# A minibinder against a helix and strand of arsenate reductase

An arginine projects from a helix of Bowdeniella arsenate reductase, offering a binder both a charged tip for hydrogen bonds and a long stem for packing. Beyond it lie a methionine, several smaller nonpolar residues and an exposed β-strand. A 67-residue minibinder is modelled across this surface.

Target sequence, possibly one domain of the enzyme: MSETTIYHNAACSKSRAAMAELAGREVRVINYLATPPSRDELLELLSMLVDEPSALVRRGDSFIAAGLTRADVESAEQVATVLAEHPELMERPVIVARGRAIIGRPTSRVREFLTEG

Starting binder: SRYLILELKLDGKTYFVYINPETGEVEAIEAETGRILSPKSKNLTKEERRIYEELAKRALEELRRRQ

In silico complex, binder last:
Amino acid sequence: MSETTIYHNAACSKSRAAMAELAGREVRVINYLATPPSRDELLELLSMLVDEPSALVRRGDSFIAAGLTRADVESAEQVATVLAEHPELMERPVIVARGRAIIGRPTSRVREFLTEG
Amino acid sequence: SRYLILELKLDGKTYFVYINPETGEVEAIEAETGRILSPKSKNLTKEERRIYEELAKRALEELRRRQ
């Protein structure tokens, strides 16, 4: 079986919903707030991401408070830099399997992703 | 770390239970609320500790069944 990884935040309901889809599996679980990914790890993740790089950055109140604008998060390199410095801005959950990565929103996307192989 | 993820029901509530197959360490998260039940948690009520212990017991049994 190929390895499945989730970038997870227990406080996030969509992240918990993704856990339901992963039940019964052995999964590498990354609490990205407790153990923030490095810039290099983020670049690797972004290379596998189906979504555009900018989708990995949450652009709510914390994004604005960090002084960021949309222009700061267009490329994979920019996103990796921003998220290495501001792990709280990372969109979650992120599910990685078979050399691909998705943002698990909506939760049905997770189920579809896990059943494609 | 690598975990076996289980969905367990106890007392009418759903928990996501993570067990490290190498160490046997268990953490649980209440599905509806995100409340974390962990051996590292310092503020568990007596009832939450009872719940954690039962969930951990079931998770260990399931891990053993798979080995």
């Amino acid at each position: 079986m190929s390895e499945t990884t989730i970038y997870h935040n227990a406080a996030c309901s969509k992240s918990r919903a993704a856990m339901a889809e992963l039940a019964g599996r052995e999964v590498r679980v990354i609490n990205y707030l407790a153990t923030p990914p490095s810039r290099d790890e983020l670049l690797e993740l972004l290379s596998m991401l189906v979504d555009e790089p900018s989708a990995l950055v949450r652009r709510g109140d914390s994004f604005i408070a960090a002084g960021l604008t949309r222009a700061d998060v267009e490329s994979a390199e920019q996103v990796a830099t921003v998220l290495a410095e501001h792990p709280e801005l990372m969109e979650r959950p992120v599910i990685v399997a078979r050399g691909r990565a998705i943002i698990g929103r909506p939760t049905s996307r997770v189920r579809e992703f896990l059943t494609e192989g | 770390s690598r975990y076996l993820i289980l969905e367990l029901k106890l007392d009418g509530k759903t928990y996501f239970v993570y067990i490290n197959p190498e160490t046997g360490e268990v953490e649980a998260i209440e599905a509806e609320t995100g409340r974390i039940l962990s051996p590292k948690s310092k503020n568990l009520t007596k009832e939450e500790r009872r719940i954690y212990e039962e969930l951990a017991k079931r998770a260990l049994e399931e891990l053993r069944r798979r080995q």

The structures and all effects on binding come from prediction, so they are presumably reasonable guesses and not measurements. Each mutant carries one swap and is compared with the parent sequence, meaning the best design up to that point.

## The paired strand

The I5A mutant is predicted to bind far more weakly than the parent sequence. Binder I5 sits in the first strand, where its backbone hydrogen-bonds to target G24 and R25 and its side chain packs against target L22, A23 and V27. Alanine keeps those bonds but loses all the packing. Nearby, binder S1 loses its backbone bond to target V29, and binder Y3 and L4 lose contact with target V29 and E26, respectively. The isoleucine appears to anchor the whole strand.

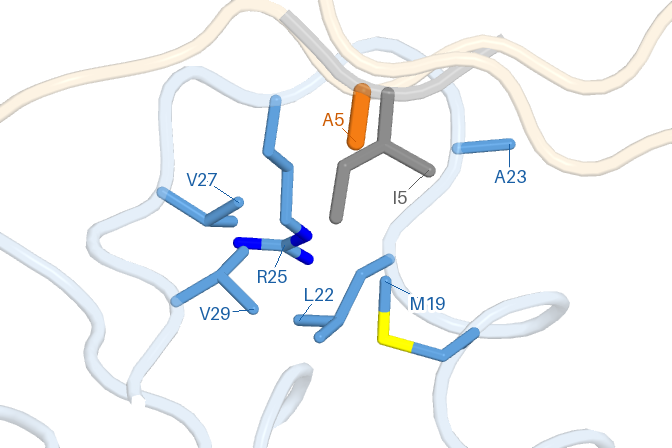
I5A near target L22, A23 and V27, with the old side chain gray, the new one orange and target residues blue, as in all the close-ups. These views use one predicted model apiece and draw its polar contacts as dashes; the text counts only contacts that most of the models share.

R2L is predicted to be neutral for binding. Binder R2 forms a salt bridge with target E3 and packs against E3 and E26. Leucine gives up the bridge and lies against target E26 and V27, while binder I29 gains contact with target H8. The ion pair may be worth little, or the new packing may offset its loss. The parent sequence is retained.

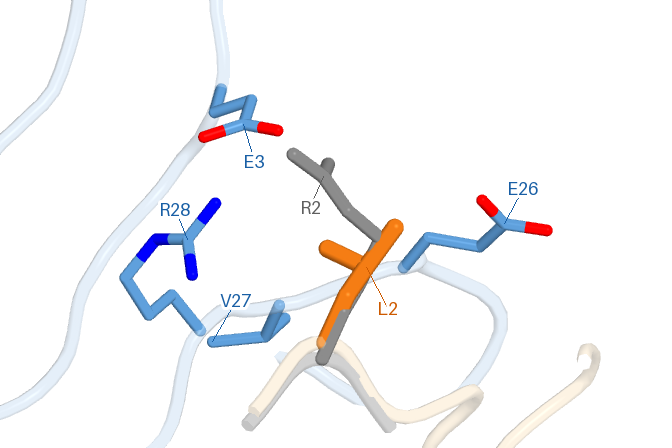
R2L beside target E3, E26 and V27.

## The face of the binder's sheet

E30K, in the binder's third strand, strongly disfavors binding in the model. The original glutamate only grazes target R16, and the lysine mutant has no reliable bound pose. Reversing the charge near an arginine could be repulsive, although so slight a contact does not establish the cause.

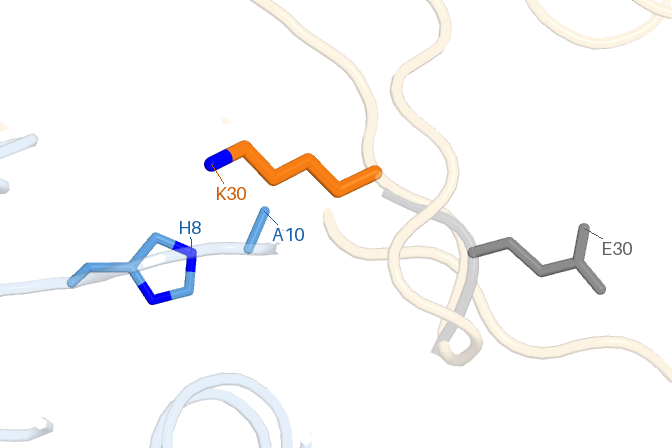
E30K laid onto the parent's pose, with target H8 and A10.

For F16E, the predicted outcome is a large loss of affinity. Binder F16, in the second strand, covers R16, M19 and A20 of the target helix. Glutamate still touches the first two but loses A20, and it forms no salt bridge with the arginine. This patch probably suits a nonpolar partner, since a carboxylate placed here gives up water with little in return.

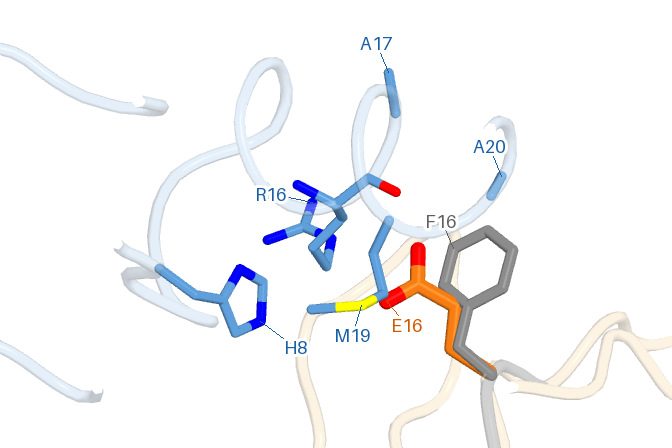
F16E facing target R16, M19 and A20.

Against the target, the Y3F form is expected to perform on a par with the parent sequence. Either ring at this first-strand position packs on target V29, and the backbone bond to target V27 persists. The tyrosine hydroxyl seems to add little, and the swap is not carried forward.

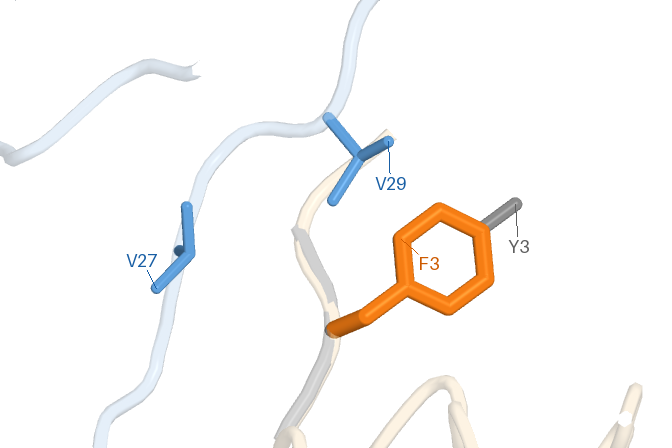
Y3F beside target V27 and V29.

The I5T mutant shows a steep fall in computed affinity. Where isoleucine packs against target L22, A23 and V27, threonine leaves the binder without a dependable pose. Threonine shares isoleucine's β-branching, which suits a strand, but it is shorter and polar. Together with I5A, this suggests that the position needs hydrophobic bulk.

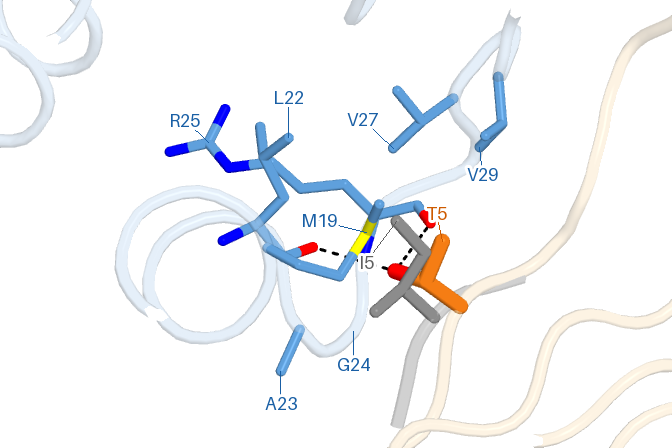
I5T near target L22, A23 and V27.

E30F is highly unfavorable for predicted binding. The glutamate's marginal contact with target R16 again gives way to a complex that cannot be placed with confidence. Phenylalanine is neutral, so repulsion cannot account for both swaps at binder position 30. The glutamate may supply a helpful negative charge or support the binder's local structure, but the contacts do not say which.

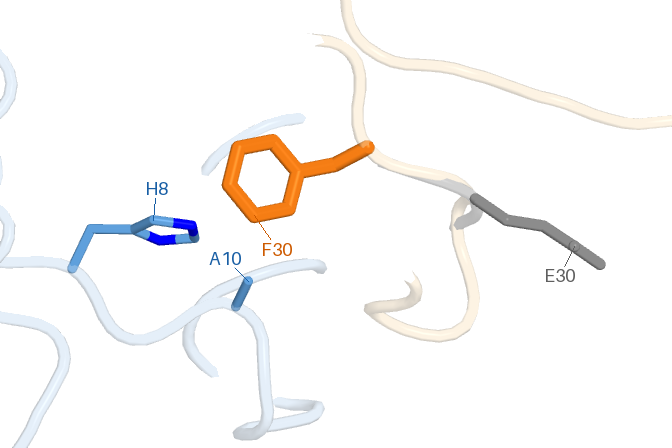
E30F laid onto the parent's pose, with target H8 and A10.

## The binder loop at target R16 and its flanking strands

A31M, within the binder's loop, disfavors binding in the prediction. Binder A31 hydrogen-bonds to target R16 through its backbone. Methionine keeps that bond and adds packing on target R16 and A17, so the contacts alone do not explain the decline. A long, flexible side chain may cost more to hold in place than this packing repays.

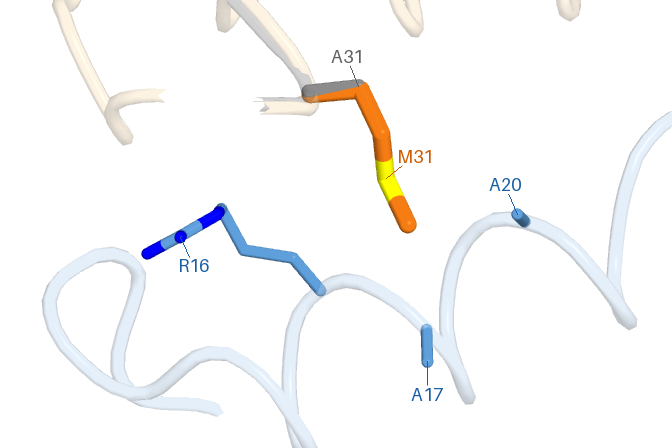
A31M near target R16, A17 and A20.

For T33S, the model returns a loss of affinity. Threonine and serine at this loop position both merely brush target R16, leaving no visible change at the interface to blame. Threonine's extra methyl group may help hold the loop in the shape that presents the backbone of binder A31 and E32 to the arginine.

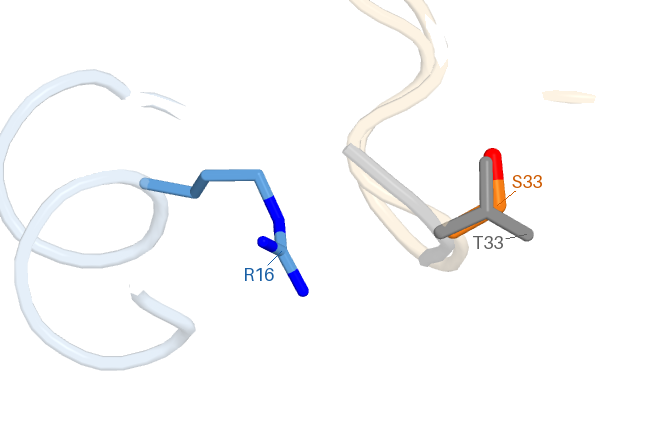
T33S beside target R16.

The V26A form is predicted to bind better than the parent sequence. Neither valine nor alanine at this position in the binder's third strand makes a lasting contact with the target. Binder I29 gains packing on target H8, but that contact also appears in R2L without a net benefit. The effect is presumably indirect, perhaps a small change in how the sheet settles. V26A joins the parent sequence.

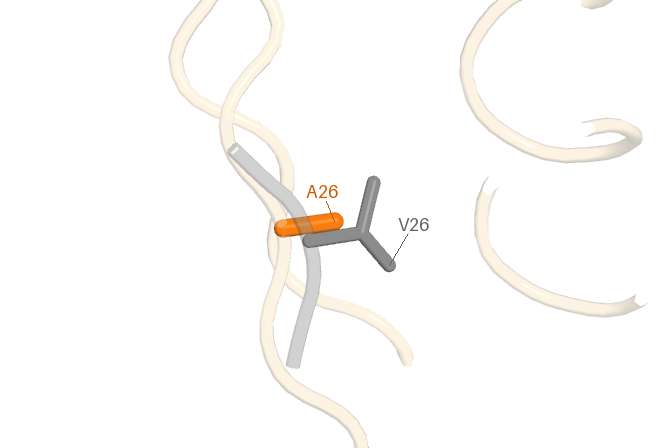
V26A, with no target residue close enough to be drawn.

With G34A, computed affinity drops sharply. Binder G34 opens the fourth strand and lies just within reach of target A10 and R16. Alanine packs on target R16, and binder L4 gains contact with target R25. However, the arginine at target position 16 loses both its packing with binder F16 and its hydrogen bond to the backbone of binder E32, and binder I29 leaves target H8. Even a methyl group seems enough to disturb this corner, either by crowding or by restricting a backbone conformation that glycine allows.

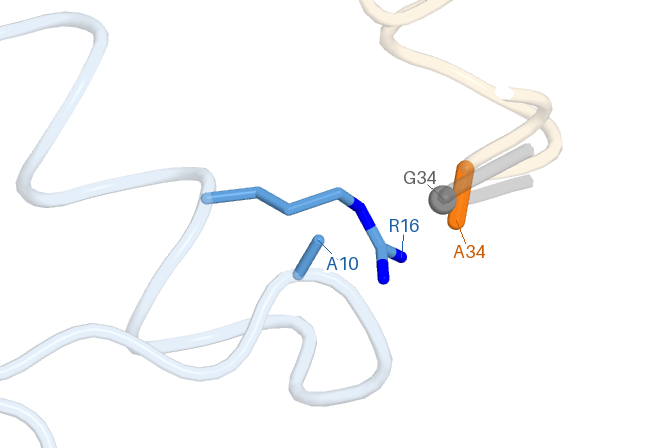
G34A near target A10 and R16.

## The first two strands and the rim of the site

L4R is strongly unfavorable for binding in the model. Binder L4 lies along the paired strand, against target G24 and E26. Arginine might seem a natural partner for that glutamate, yet no trustworthy pose emerges. Leucine's compact, nonpolar side chain probably supports the pairing or the binder's own fold in a way that a long, charged one cannot.

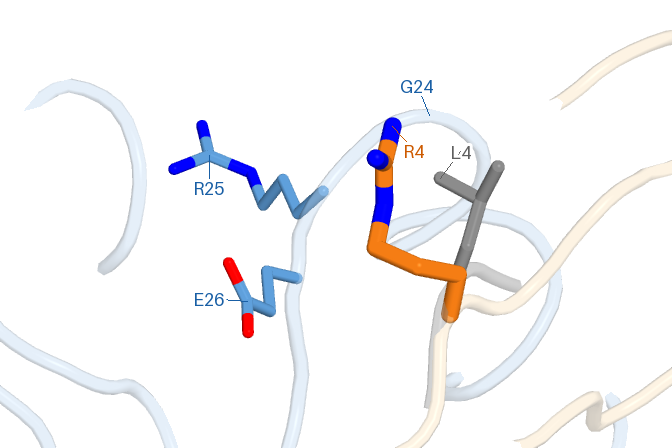
L4R beside target G24, R25 and E26.

F16L, in the binder's second strand, is predicted to favor binding. Leucine covers the same target residues as phenylalanine: R16, M19 and A20. The gain comes even though binder Y18 loses its packing on target M19 and binder I29 loses target H8. Read alongside F16E, this suggests that the patch needs a hydrophobic group but no aromatic ring, and that leucine may fit the helix more comfortably. F16L joins V26A in the parent sequence.

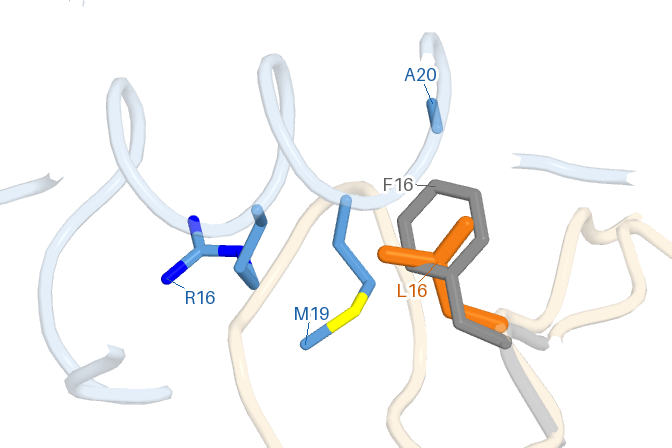
F16L facing target R16, M19 and A20.

For Y3N, the prediction is essentially no change in affinity. Asparagine keeps the backbone bond to target V27 but gives up the ring's packing on target V29, and binder S1 loses its backbone bond to the same valine. The tip of the strand therefore appears able to loosen at little cost. The parent sequence keeps its tyrosine.

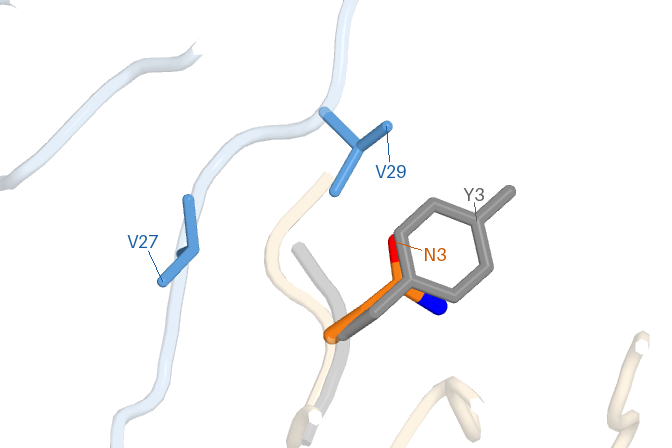
Y3N beside target V27 and V29.

Against the target, the G34N form is expected to perform far worse than the parent sequence. In place of glycine's faint contacts, asparagine packs on target R16 and hydrogen-bonds to it, while binder Y18 regains target M19. Meanwhile, binder L16 loses target R16, and binder I29 loses both target A10 and R16. As with alanine, a side chain here seems to engage the arginine at the expense of its other partners. Asparagine often tolerates glycine-like backbone angles, so lack of room may be the larger problem.

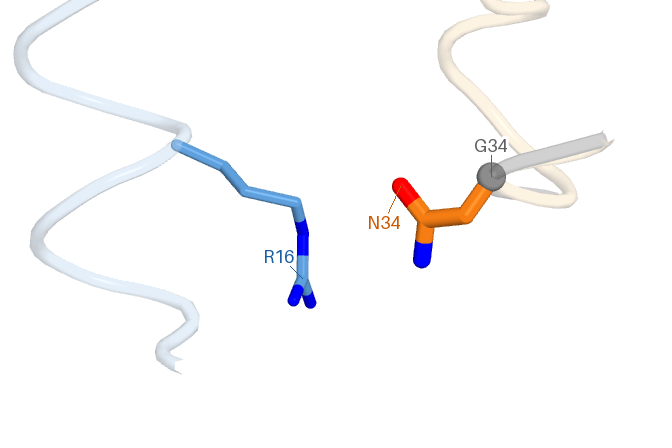
G34N at target R16, with the old binder laid onto the new pose.

The Y3F mutant, now made with V26A and F16L in place, has about the same computed affinity as the parent sequence. Phenylalanine preserves the packing on target V29 and the backbone bond to target V27, although binder I29 slips off target R16. The hydroxyl again looks dispensable, and the swap is set aside.

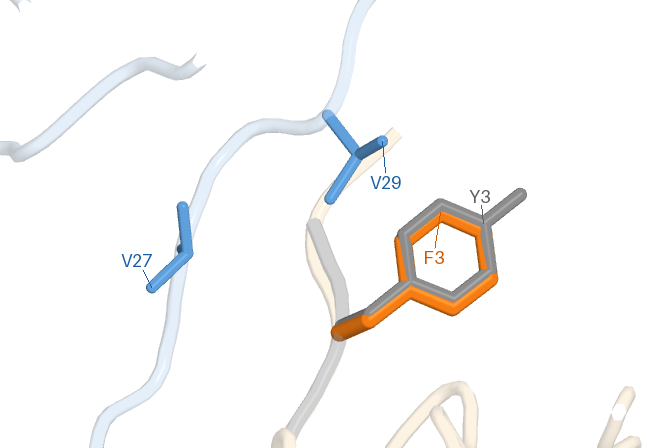
Y3F in the updated parent sequence, beside target V27 and V29.

Y18L is favorable for predicted binding. In the starting design, this second-strand tyrosine hydrogen-bonds to target H8 and packs on target M19, but in the current parent sequence it has no stable contact. Leucine packs against target M19 and V29. It plausibly turns an idle position into a nonpolar link between the target's helix and strand, and it is carried forward.

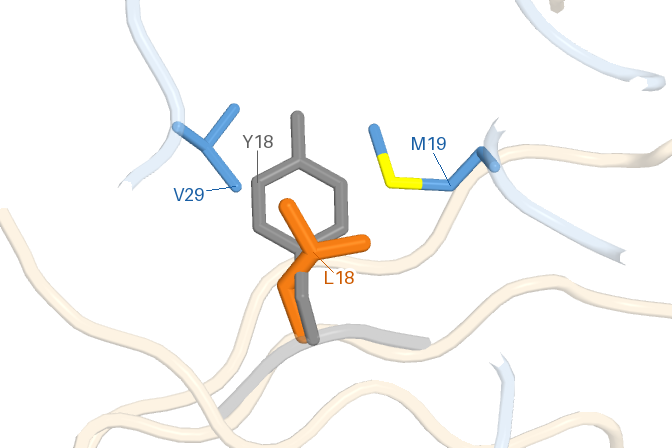
Y18L near target M19 and V29.

## The whole interface

The best design combines V26A, F16L and Y18L. It is predicted to bind far better than the starting binder, and its interface is modelled with confidence.

Final binder: SRYLILELKLDGKTYLVLINPETGEAEAIEAETGRILSPKSKNLTKEERRIYEELAKRALEELRRRQ

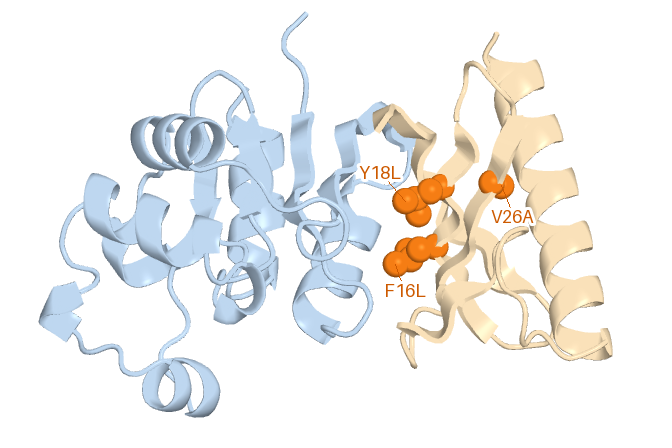
The final complex, with the target pale blue, the binder pale orange and the side chains that differ from the start as orange spheres.

The predictions favor a binder strand paired with the target's backbone at G24, R25, V27 and V29. On that strand, binder I5 supplies hydrophobic bulk against target M19, L22, A23 and V27, and binder L4 lies along target G24 to E26. Binder positions 2 and 3 tolerate the swaps tried. On the second strand, leucines at binder positions 16 and 18 are preferred to the original aromatics, covering target R16, M19, A20 and V29. Away from the interface, alanine is preferred to valine at binder position 26.

Target R16 is best served in the models by backbone hydrogen bonds from binder A31 and E32, with E30, T33 and G34 left unchanged. Binder I29 and I36 rest on target A10, and binder R66 bonds to the backbone of target G24, though none of these three binder positions is tested by a swap.

The predictions argue against a small or polar residue at binder position 5, arginine at 4, glutamate at 16, and added bulk at 31 or 34. Extra contacts with the target's arginine are a poor guide, since each swap at 31 or 34 adds one and is still predicted to weaken binding.